Engineer: The target is the Trm112p-like protein from Sar: MRLLTHNLLMCNRKQCTGGFPLRIVLDTDIDKDAQSVEESEFRPEFIQHLLPKLDWEALYKTAQELNLSPGVPPSYSEEDKKDENFLRAVHDVVMDVHILEGKLVCPNCNREYPVSKGIPNMLLTNDEV

The starting binder is a nanobody: EVQLVESGGGLVQPGGSLRLSCAASDYLSNLFLIGWYRQAPGKGREFVAAILFNGITVYADSVKGRFTISRDNSKNTVYLQMNSLRAEDTAVYYCAADSMADPSAIYWGQGTQVTVSS

In silico complex, binder last:
């Protein structure tokens, strides 16, 4: 799961409102491949126009919790949107950081959504709908 | 390997409309992001529009309000509806898709020519 995907996911339960951001819990030991960096083509104009679709506070907090370096700044200006170094920093976080194994936990209702082989299972059971 | 095939390009007068299609050789549900880019002669490749796996759309400022990206999962096809076309929209339009399963994989089509001329 790309961190961009994480920034766009929220709790799917009908009775849960504001279940966002989902808490990332990595699977097991520190040395396990629960998280990876997979380099992809940098497309600065796409990143520039993606910025207003992101929840920036959630992205910043998530990057901090994952100990990403260099991560992203806590806020950005209109001038940053034209700065290729800033856009590359955003790209490296949202596009290239992947959660492979673990779970996403709703901060409101504690519903757990497994992540396996980089794919979050956001499906609800029949009794949850 | 996912193959992308663009179609729907052509010659159109200013103020006219075209609809571009990008047919994928795999299910759209296996693609994270599908977008349109364009390249005019002697210029770099420019972002036009993208649709994410969850249906969120992103547009370049130069096309916002004139172009609409959409998808039909049953046909494994993404569309770019281009309205109010201008001479500056003349370019080769490329479809690109990011894989859901292989994070480093980006697939590119071969492009379709759009010419806006009076």
């Amino acid at each position: 799961m790309r961190l961009l995907t994480h920034n766009l996911l929220m709790c799917n339960r009908k009775q849960c409102t504001g279940g966002f951001p989902l808490r990332i819990v990595l699977d097991t030991d520190i040395d396990k491949d629960a998280q990876s960096v997979e380099e992809s083509e940098f497309r600065p104009e796409f990143i520039q126009h993606l910025l207003p679709k992101l929840d920036w506070e959630a992205l910043y907090k998530t990057a901090q919790e994952l100990n990403l370096s260099p991560g992203v700044p806590p806020s950005y200006s209109e001038e940053d949107k034209k700065d290729e170094n800033f856009l590359r920093a955003v790209h490296d976080v949202v596009m290239d950081v992947h959660i492979l194994e673990g779970k996403l936990v709703c901060p409101n209702c504690n519903r757990e959504y497994p992540v396996s082989k980089g794919i979050p299972n956001m499906l609800l059971t029949n009794d949850e709908v | 390997e996912v193959q992308l095939v663009e179609s729907g390009g052509g010659l159109v007068q200013p103020g006219g409309s075209l609809r571009l299609s990008c047919a994928a050789s795999d299910y759209l549900s296996n693609l994270f992001l599908i977008g349109w880019y364009r390249q005019a002669p002697g210029k770099g490749r420019e972002f036009v529009a993208a649709i994410l796996f969850n249906g969120i759309t992103v547009y370049a400022d130069s096309v916002k309000g004139r172009f609409t990206i959409s998808r039909d999962n049953s046909k494994n096809t993404v569309y770019l509806q281009m309205n109010s076309l201008r001479a500056e929209d003349t370019a080769v339009y490329y479809c690109a898709a990011d894989s859901m399963a292989d994070p480093s994989a980006i697939y590119w089509g071969q492009g379709t020519q759009v010419t806006v001329s009076s």

How does it sit?

Analyst: Numbering each chain sequentially, binder CDR1 and CDR2 cover a largely hydrophobic patch including target L4, L8, F46 and L50. CDR3 meets charged target residues, with binder D98 salt-bridging R43. All structures and binding effects here are computed, and none has been tested experimentally.

Engineer: The first trial is S99T+I106T, in CDR3. S99's backbone hydrogen-bonds to target R2, and I106 rests against target E41. Is the binder predicted to improve?

Analyst: It appears so, and this becomes the reference, our running best. T99 keeps the bond, while T106 only grazes target E41 and R43. Threonine may suit those charged neighbours better than isoleucine, though neither change is isolated.

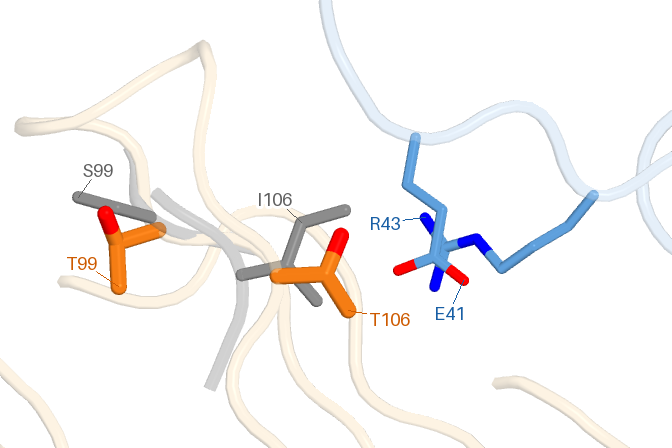
I106T and S99T with target E41 and R43; old side chains are gray, new ones orange and target residues blue. Throughout, dashed lines are the polar contacts of just the one model drawn; the text counts only contacts that most of the models share.

Engineer: In F32S+I56L, F32 lies against target R2, L4 and M95, and I56 against target L8 and K53. If built, would it beat the reference?

Analyst: Probably not; they're predicted to be even. S32 hydrogen-bonds to target R2, which loses its bond to binder T99, and L56 keeps only target K53. The aromatic ring seems dispensable.

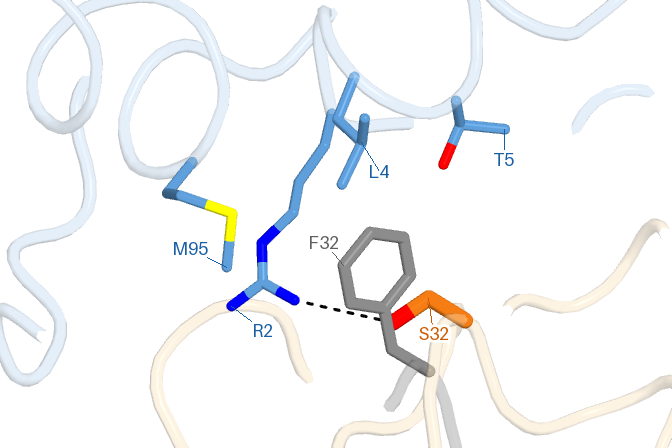
F32S with target R2, L4, T5 and M95.

Engineer: S104 skims target E39 and S40. True or false: S104K changes predicted binding very little.

Analyst: True. K104 forms a salt bridge with target E38, but an exposed ion pair may barely repay the cost of shedding water.

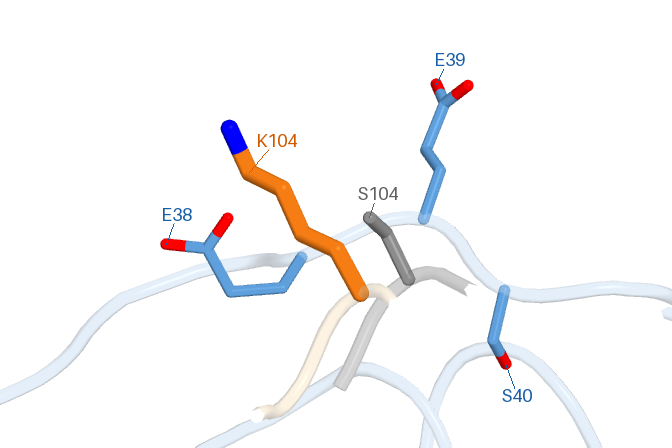
S104K with target E38, E39 and S40.

Engineer: D102, in CDR3, has no lasting target contact. What does D102R do to the complex's predicted strength?

Analyst: It strengthens it, so the change is carried forward. R102 salt-bridges target E38 and lies along target H98 and L100. Binder S104 gains hydrogen bonds to target R2 and E38, while binder P103 loses its packing. Arginine probably helps by replacing a negative charge near a glutamate and adding a long packing surface.

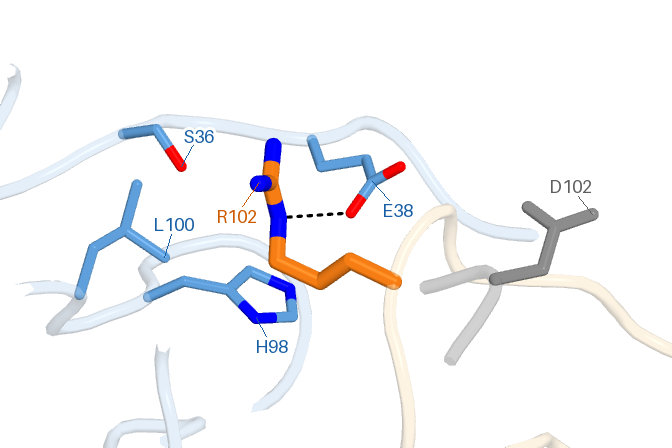
D102R with target S36, E38, H98 and L100.

Engineer: Take I56L+V58I, in CDR2. I56 touches target L8 and K53, and V58 target H49 and L50. Is binding predicted to be better?

Analyst: No, about the same. L56 keeps its partners and I58 adds target F46 and K53. However, binder F47 and T57 lose backbone hydrogen bonds to target E45 and K53, perhaps cancelling the gain.

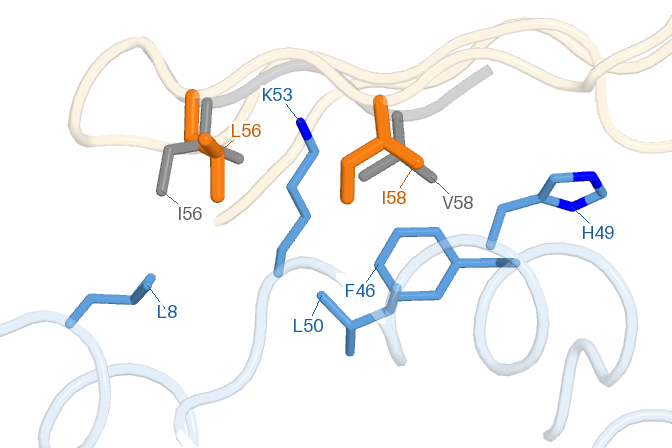
V58I and I56L with target L8, F46, H49, L50 and K53.

Engineer: Consider F32I+L52Y+I56R+Y59H. F32 meets target R2, L4 and M95; L52, target L4 and F46; I56, target L8 and K53. Y59 brushes target H49. Does this improve the binder?

Analyst: It appears not; predicted binding worsens sharply. No reliable bound arrangement emerges, so contacts can't explain it. Tyrosine might crowd the hydrophobic patch, or arginine repel target K53.

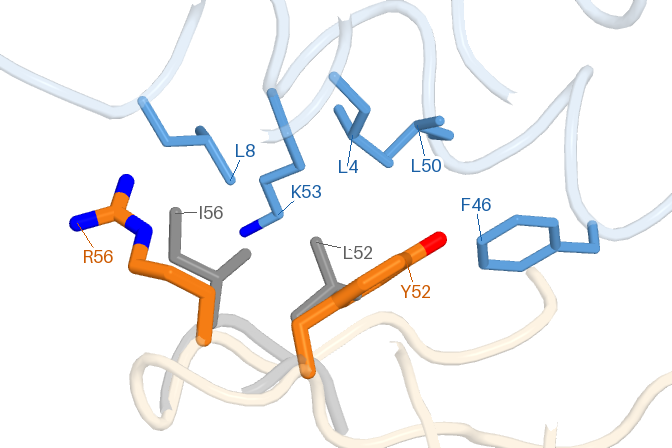
L52Y and I56R, overlaid on the reference pose, with target L4, L8, F46, L50 and K53.

Engineer: A101 makes no steady contact with the target. Would an A101S variant outdo the reference?

Analyst: Probably not; a tie is expected. Serine finds no partner either, and a hydrogen bond from binder Y37 to target R43 brings no evident benefit.

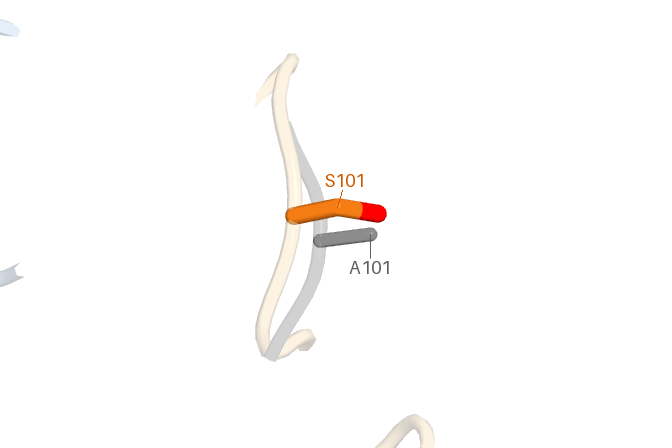
A101S, with no target residue close enough to draw.

Engineer: In Y59H+D98N+T99V+T106V, D98 salt-bridges target R43 and T99's backbone bonds to target R2. Y59 grazes target H49, and T106 target E41 and R43. True or false: predicted binding hardly moves.

Analyst: False; it deteriorates greatly. N98 only hydrogen-bonds to target R43, V99 loses the backbone bond, and H59 and V106 remain peripheral. Binder R102 also loses its bridge to target E38. The lost ion pairs are plausible causes, though the changes can't be separated.

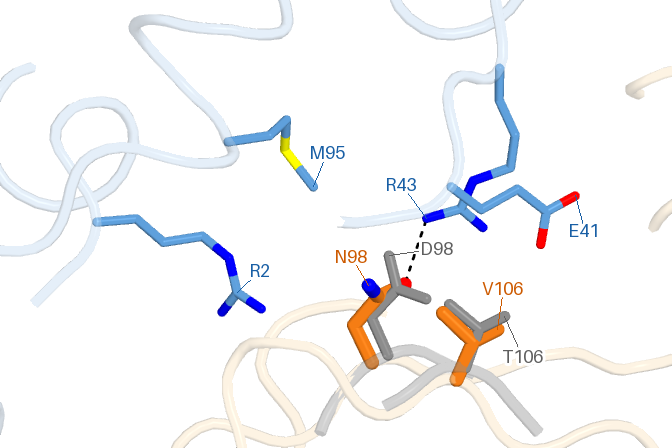
D98N and T106V with target R2, E41, R43 and M95.

Engineer: Now L33A+D98S+P103R+S104V. L33 touches target F46, D98 pairs with target R43, P103 skims target E38, and S104 hydrogen-bonds to target R2, E38 and H98. How is the complex expected to respond?

Analyst: It weakens severely, and the binder has no trustworthy placement. The cause is uncertain, but serine lacks D98's charge and valine lacks S104's hydroxyl.

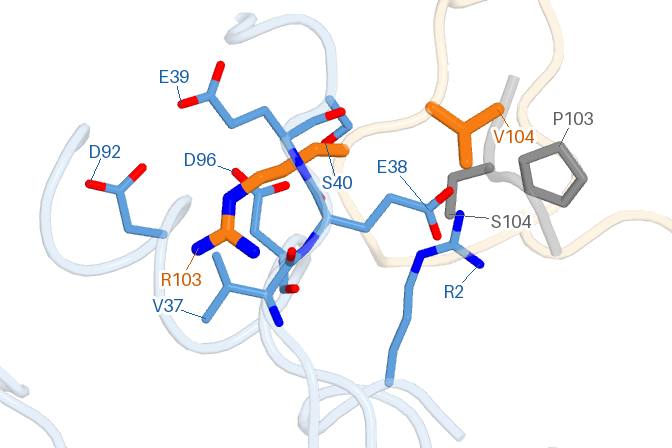
S104V and P103R, overlaid on the reference pose, with target R2, V37, E38, E39, S40, D92 and D96.

Engineer: In L33F+F53A+T57V+R102P, L33 meets target F46, and F53 target T5 and L8. T57's backbone bonds to target K53, while R102 engages target E38, H98 and L100. Is modelled binding better?

Analyst: No, far worse. F33 shifts to target R43, A53 loses contact, and V57 keeps its bond. P102 retains the neighbours but not the salt bridge. Losing both that charge and F53's ring probably contributes.

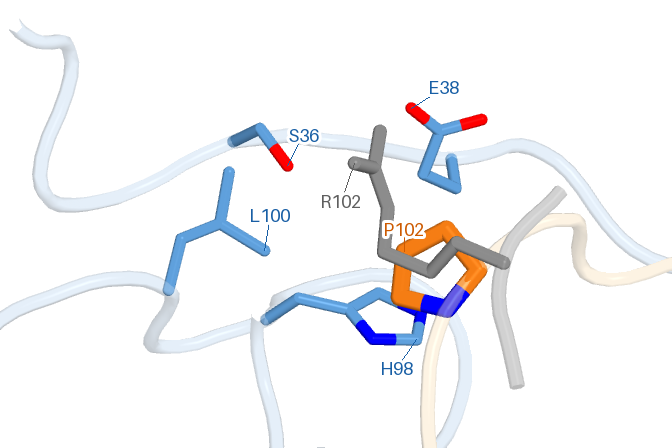
R102P with target S36, E38, H98 and L100.

Engineer: What about F32S+L33V+V58I+T99L? F32 touches target R2, L4 and M95; L33, target F46; V58, target H49 and L50. T99's backbone bonds to target R2. Is the binder predicted to improve?

Analyst: It appears so, making this the reference. S32 hydrogen-bonds to target T5, V33 keeps target F46, I58 adds target K53, and L99 preserves the backbone bond. Binder L52 moves from target L4 to L8, and binder F53 reaches target L9. Smaller CDR1 side chains may let CDR2 settle differently, but F32S and V58I each appeared in neutral pairs, and no change earns credit alone.

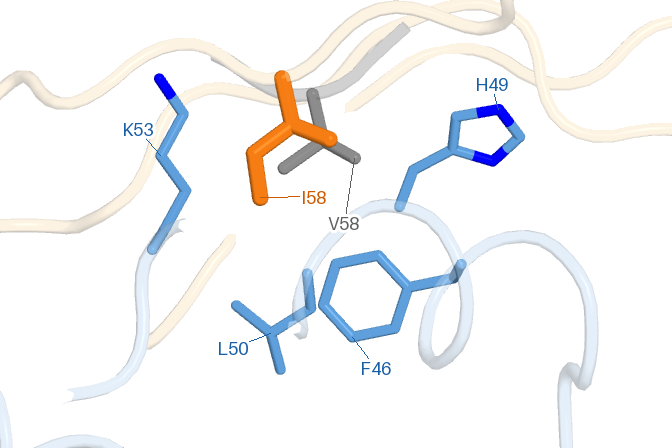
V58I with target F46, H49, L50 and K53.

Engineer: L52 and N54 both rest on target L8. If built, would L52F+N54S beat the reference?

Analyst: Probably not; it's predicted to fall short. F52 adds target L4, F46 and L50, while S54 withdraws to the edge of target L8. Binder R45 loses a salt bridge to target E41, and binder M100 leaves target M1. The larger ring may displace the rest of the interface.

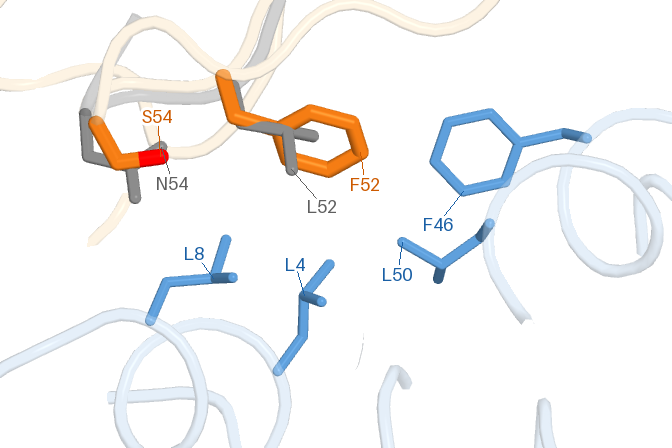
L52F and N54S with target L4, L8, F46 and L50.

Engineer: In S32H+L52F+T57N+Y59W, S32 bonds to target T5 and L52 touches target L8. T57 and Y59 just brush target K53 and H49, respectively. True or false: predicted binding changes little.

Analyst: False; it deteriorates. H32 keeps the bond and adds target R2 and L4, F52 adds target F46 and L50, and N57 and W59 stay marginal. Binder M100 again leaves target M1, casting suspicion on the shared L52F without proving it responsible.

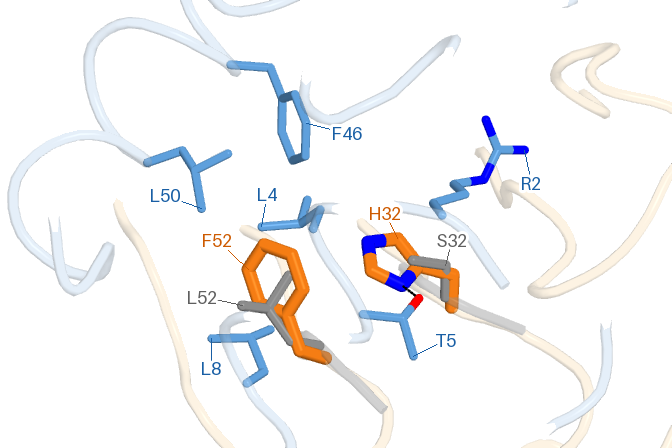
S32H and L52F with target R2, L4, T5, L8, F46 and L50.

Engineer: F53 covers target T5, L8 and L9. What does F53W do to the complex's computed strength?

Analyst: Nothing notable. W53 covers the same residues, while binder L52 loses target L8. Either aromatic ring seems adequate.

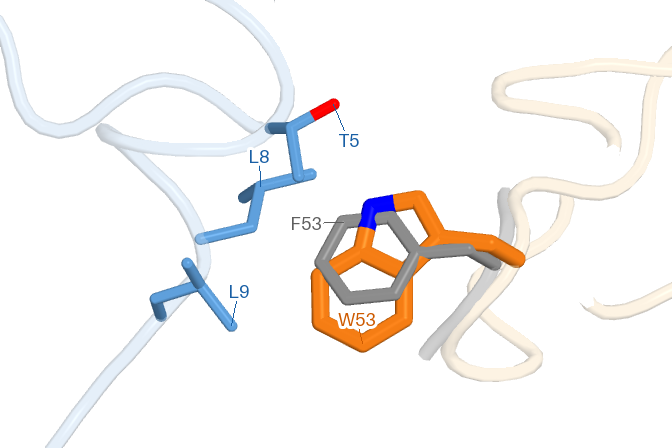
F53W with target T5, L8 and L9.

Engineer: Take L52R+A96V+A101G+R102F. L52 touches target L8, A96 skims target R43, A101 meets target I119, and R102 engages target E38, H98 and L100. Is binding predicted to be better?

Analyst: No, much worse, and no dependable complex emerges to inspect. Putting charge into the hydrophobic patch while removing the charge facing target E38 is a possible explanation.

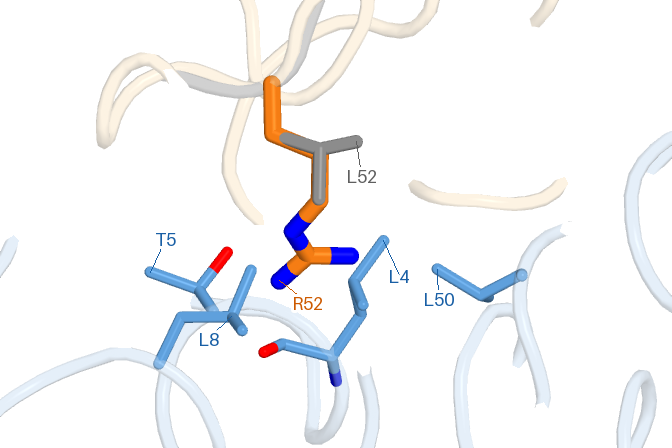
L52R, overlaid on the reference pose, with target L4, T5, L8 and L50.

Engineer: In F53L+N54K+D98N+P103T, F53 covers target T5, L8 and L9, and N54 touches target L8. D98 bridges target R43 and meets target M95, while P103 grazes target R2 and E38. Does this improve the binder?

Analyst: It appears not; predicted binding worsens. L53 keeps only target L9, and K54 and T103 make glancing contacts. N98 retains target M95 but holds target R43 by a hydrogen bond instead. Reduced hydrophobic cover and the missing charge may both matter.

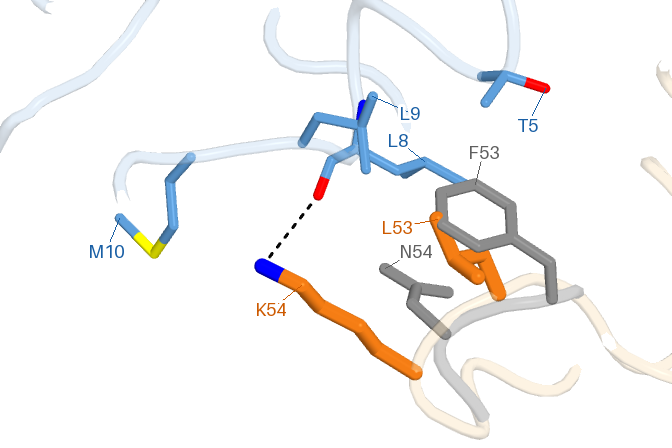
F53L and N54K with target T5, L8, L9 and M10.

Engineer: Consider F53N+I58T+A96L+L99W. F53 lies over target T5, L8 and L9, and I58 against target H49, L50 and K53. A96 skims target R43, and L99's backbone bonds to target R2. Would it surpass the reference?

Analyst: Probably not; it's predicted to fall far short. N53 scarcely reaches target L8, and T58 gives up target L50 while bonding to target H49's backbone. L96 leans on target R43, and W99 keeps its bond. Polar replacements likely leave the hydrophobic patch poorly covered.

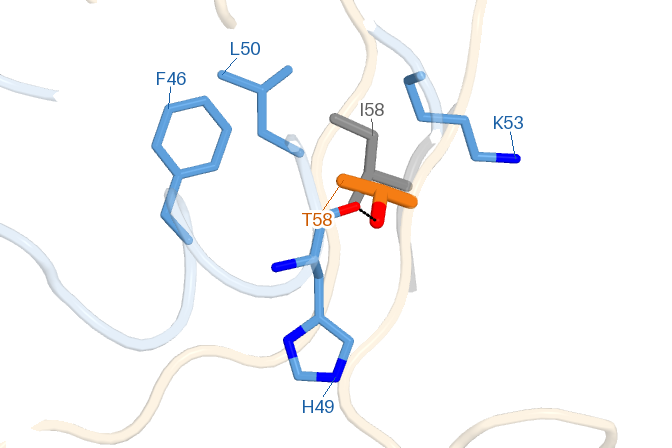
I58T with target F46, H49, L50 and K53.

Engineer: Which design is best overall?

Analyst: The one carrying F32S+L33V+V58I+S99L+D102R+I106T, which has a confidently modelled interface and is predicted to bind far better than the start: EVQLVESGGGLVQPGGSLRLSCAASDYLSNLSVIGWYRQAPGKGREFVAAILFNGITIYADSVKGRFTISRDNSKNTVYLQMNSLRAEDTAVYYCAADLMARPSATYWGQGTQVTVSS

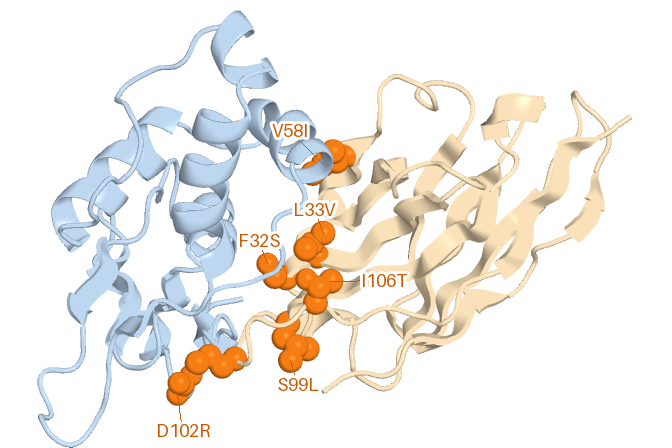
The final complex, with the target pale blue, the binder pale orange and side chains differing from the start as orange spheres.

Engineer: What does this target want from a binder?

Analyst: The predictions favor hydrophobic cover beside matched charges. For target L8, L9, F46 and L50, that means an aromatic ring at binder 53 and moderate aliphatic side chains at 33, 52 and 58. In CDR3, they favor D98 opposite target R43, a backbone bond from 99 to target R2, a hydrogen-bonding serine at 104 (though lysine is tolerated), and R102 opposite target E38, the only gain traced to a single change.

They disfavor bulk or charge at binder 52, loss of the ring at 53, and loss of charge at 98 or 102, although all those warnings come from combined changes. Extra contacts alone don't reliably improve predicted binding.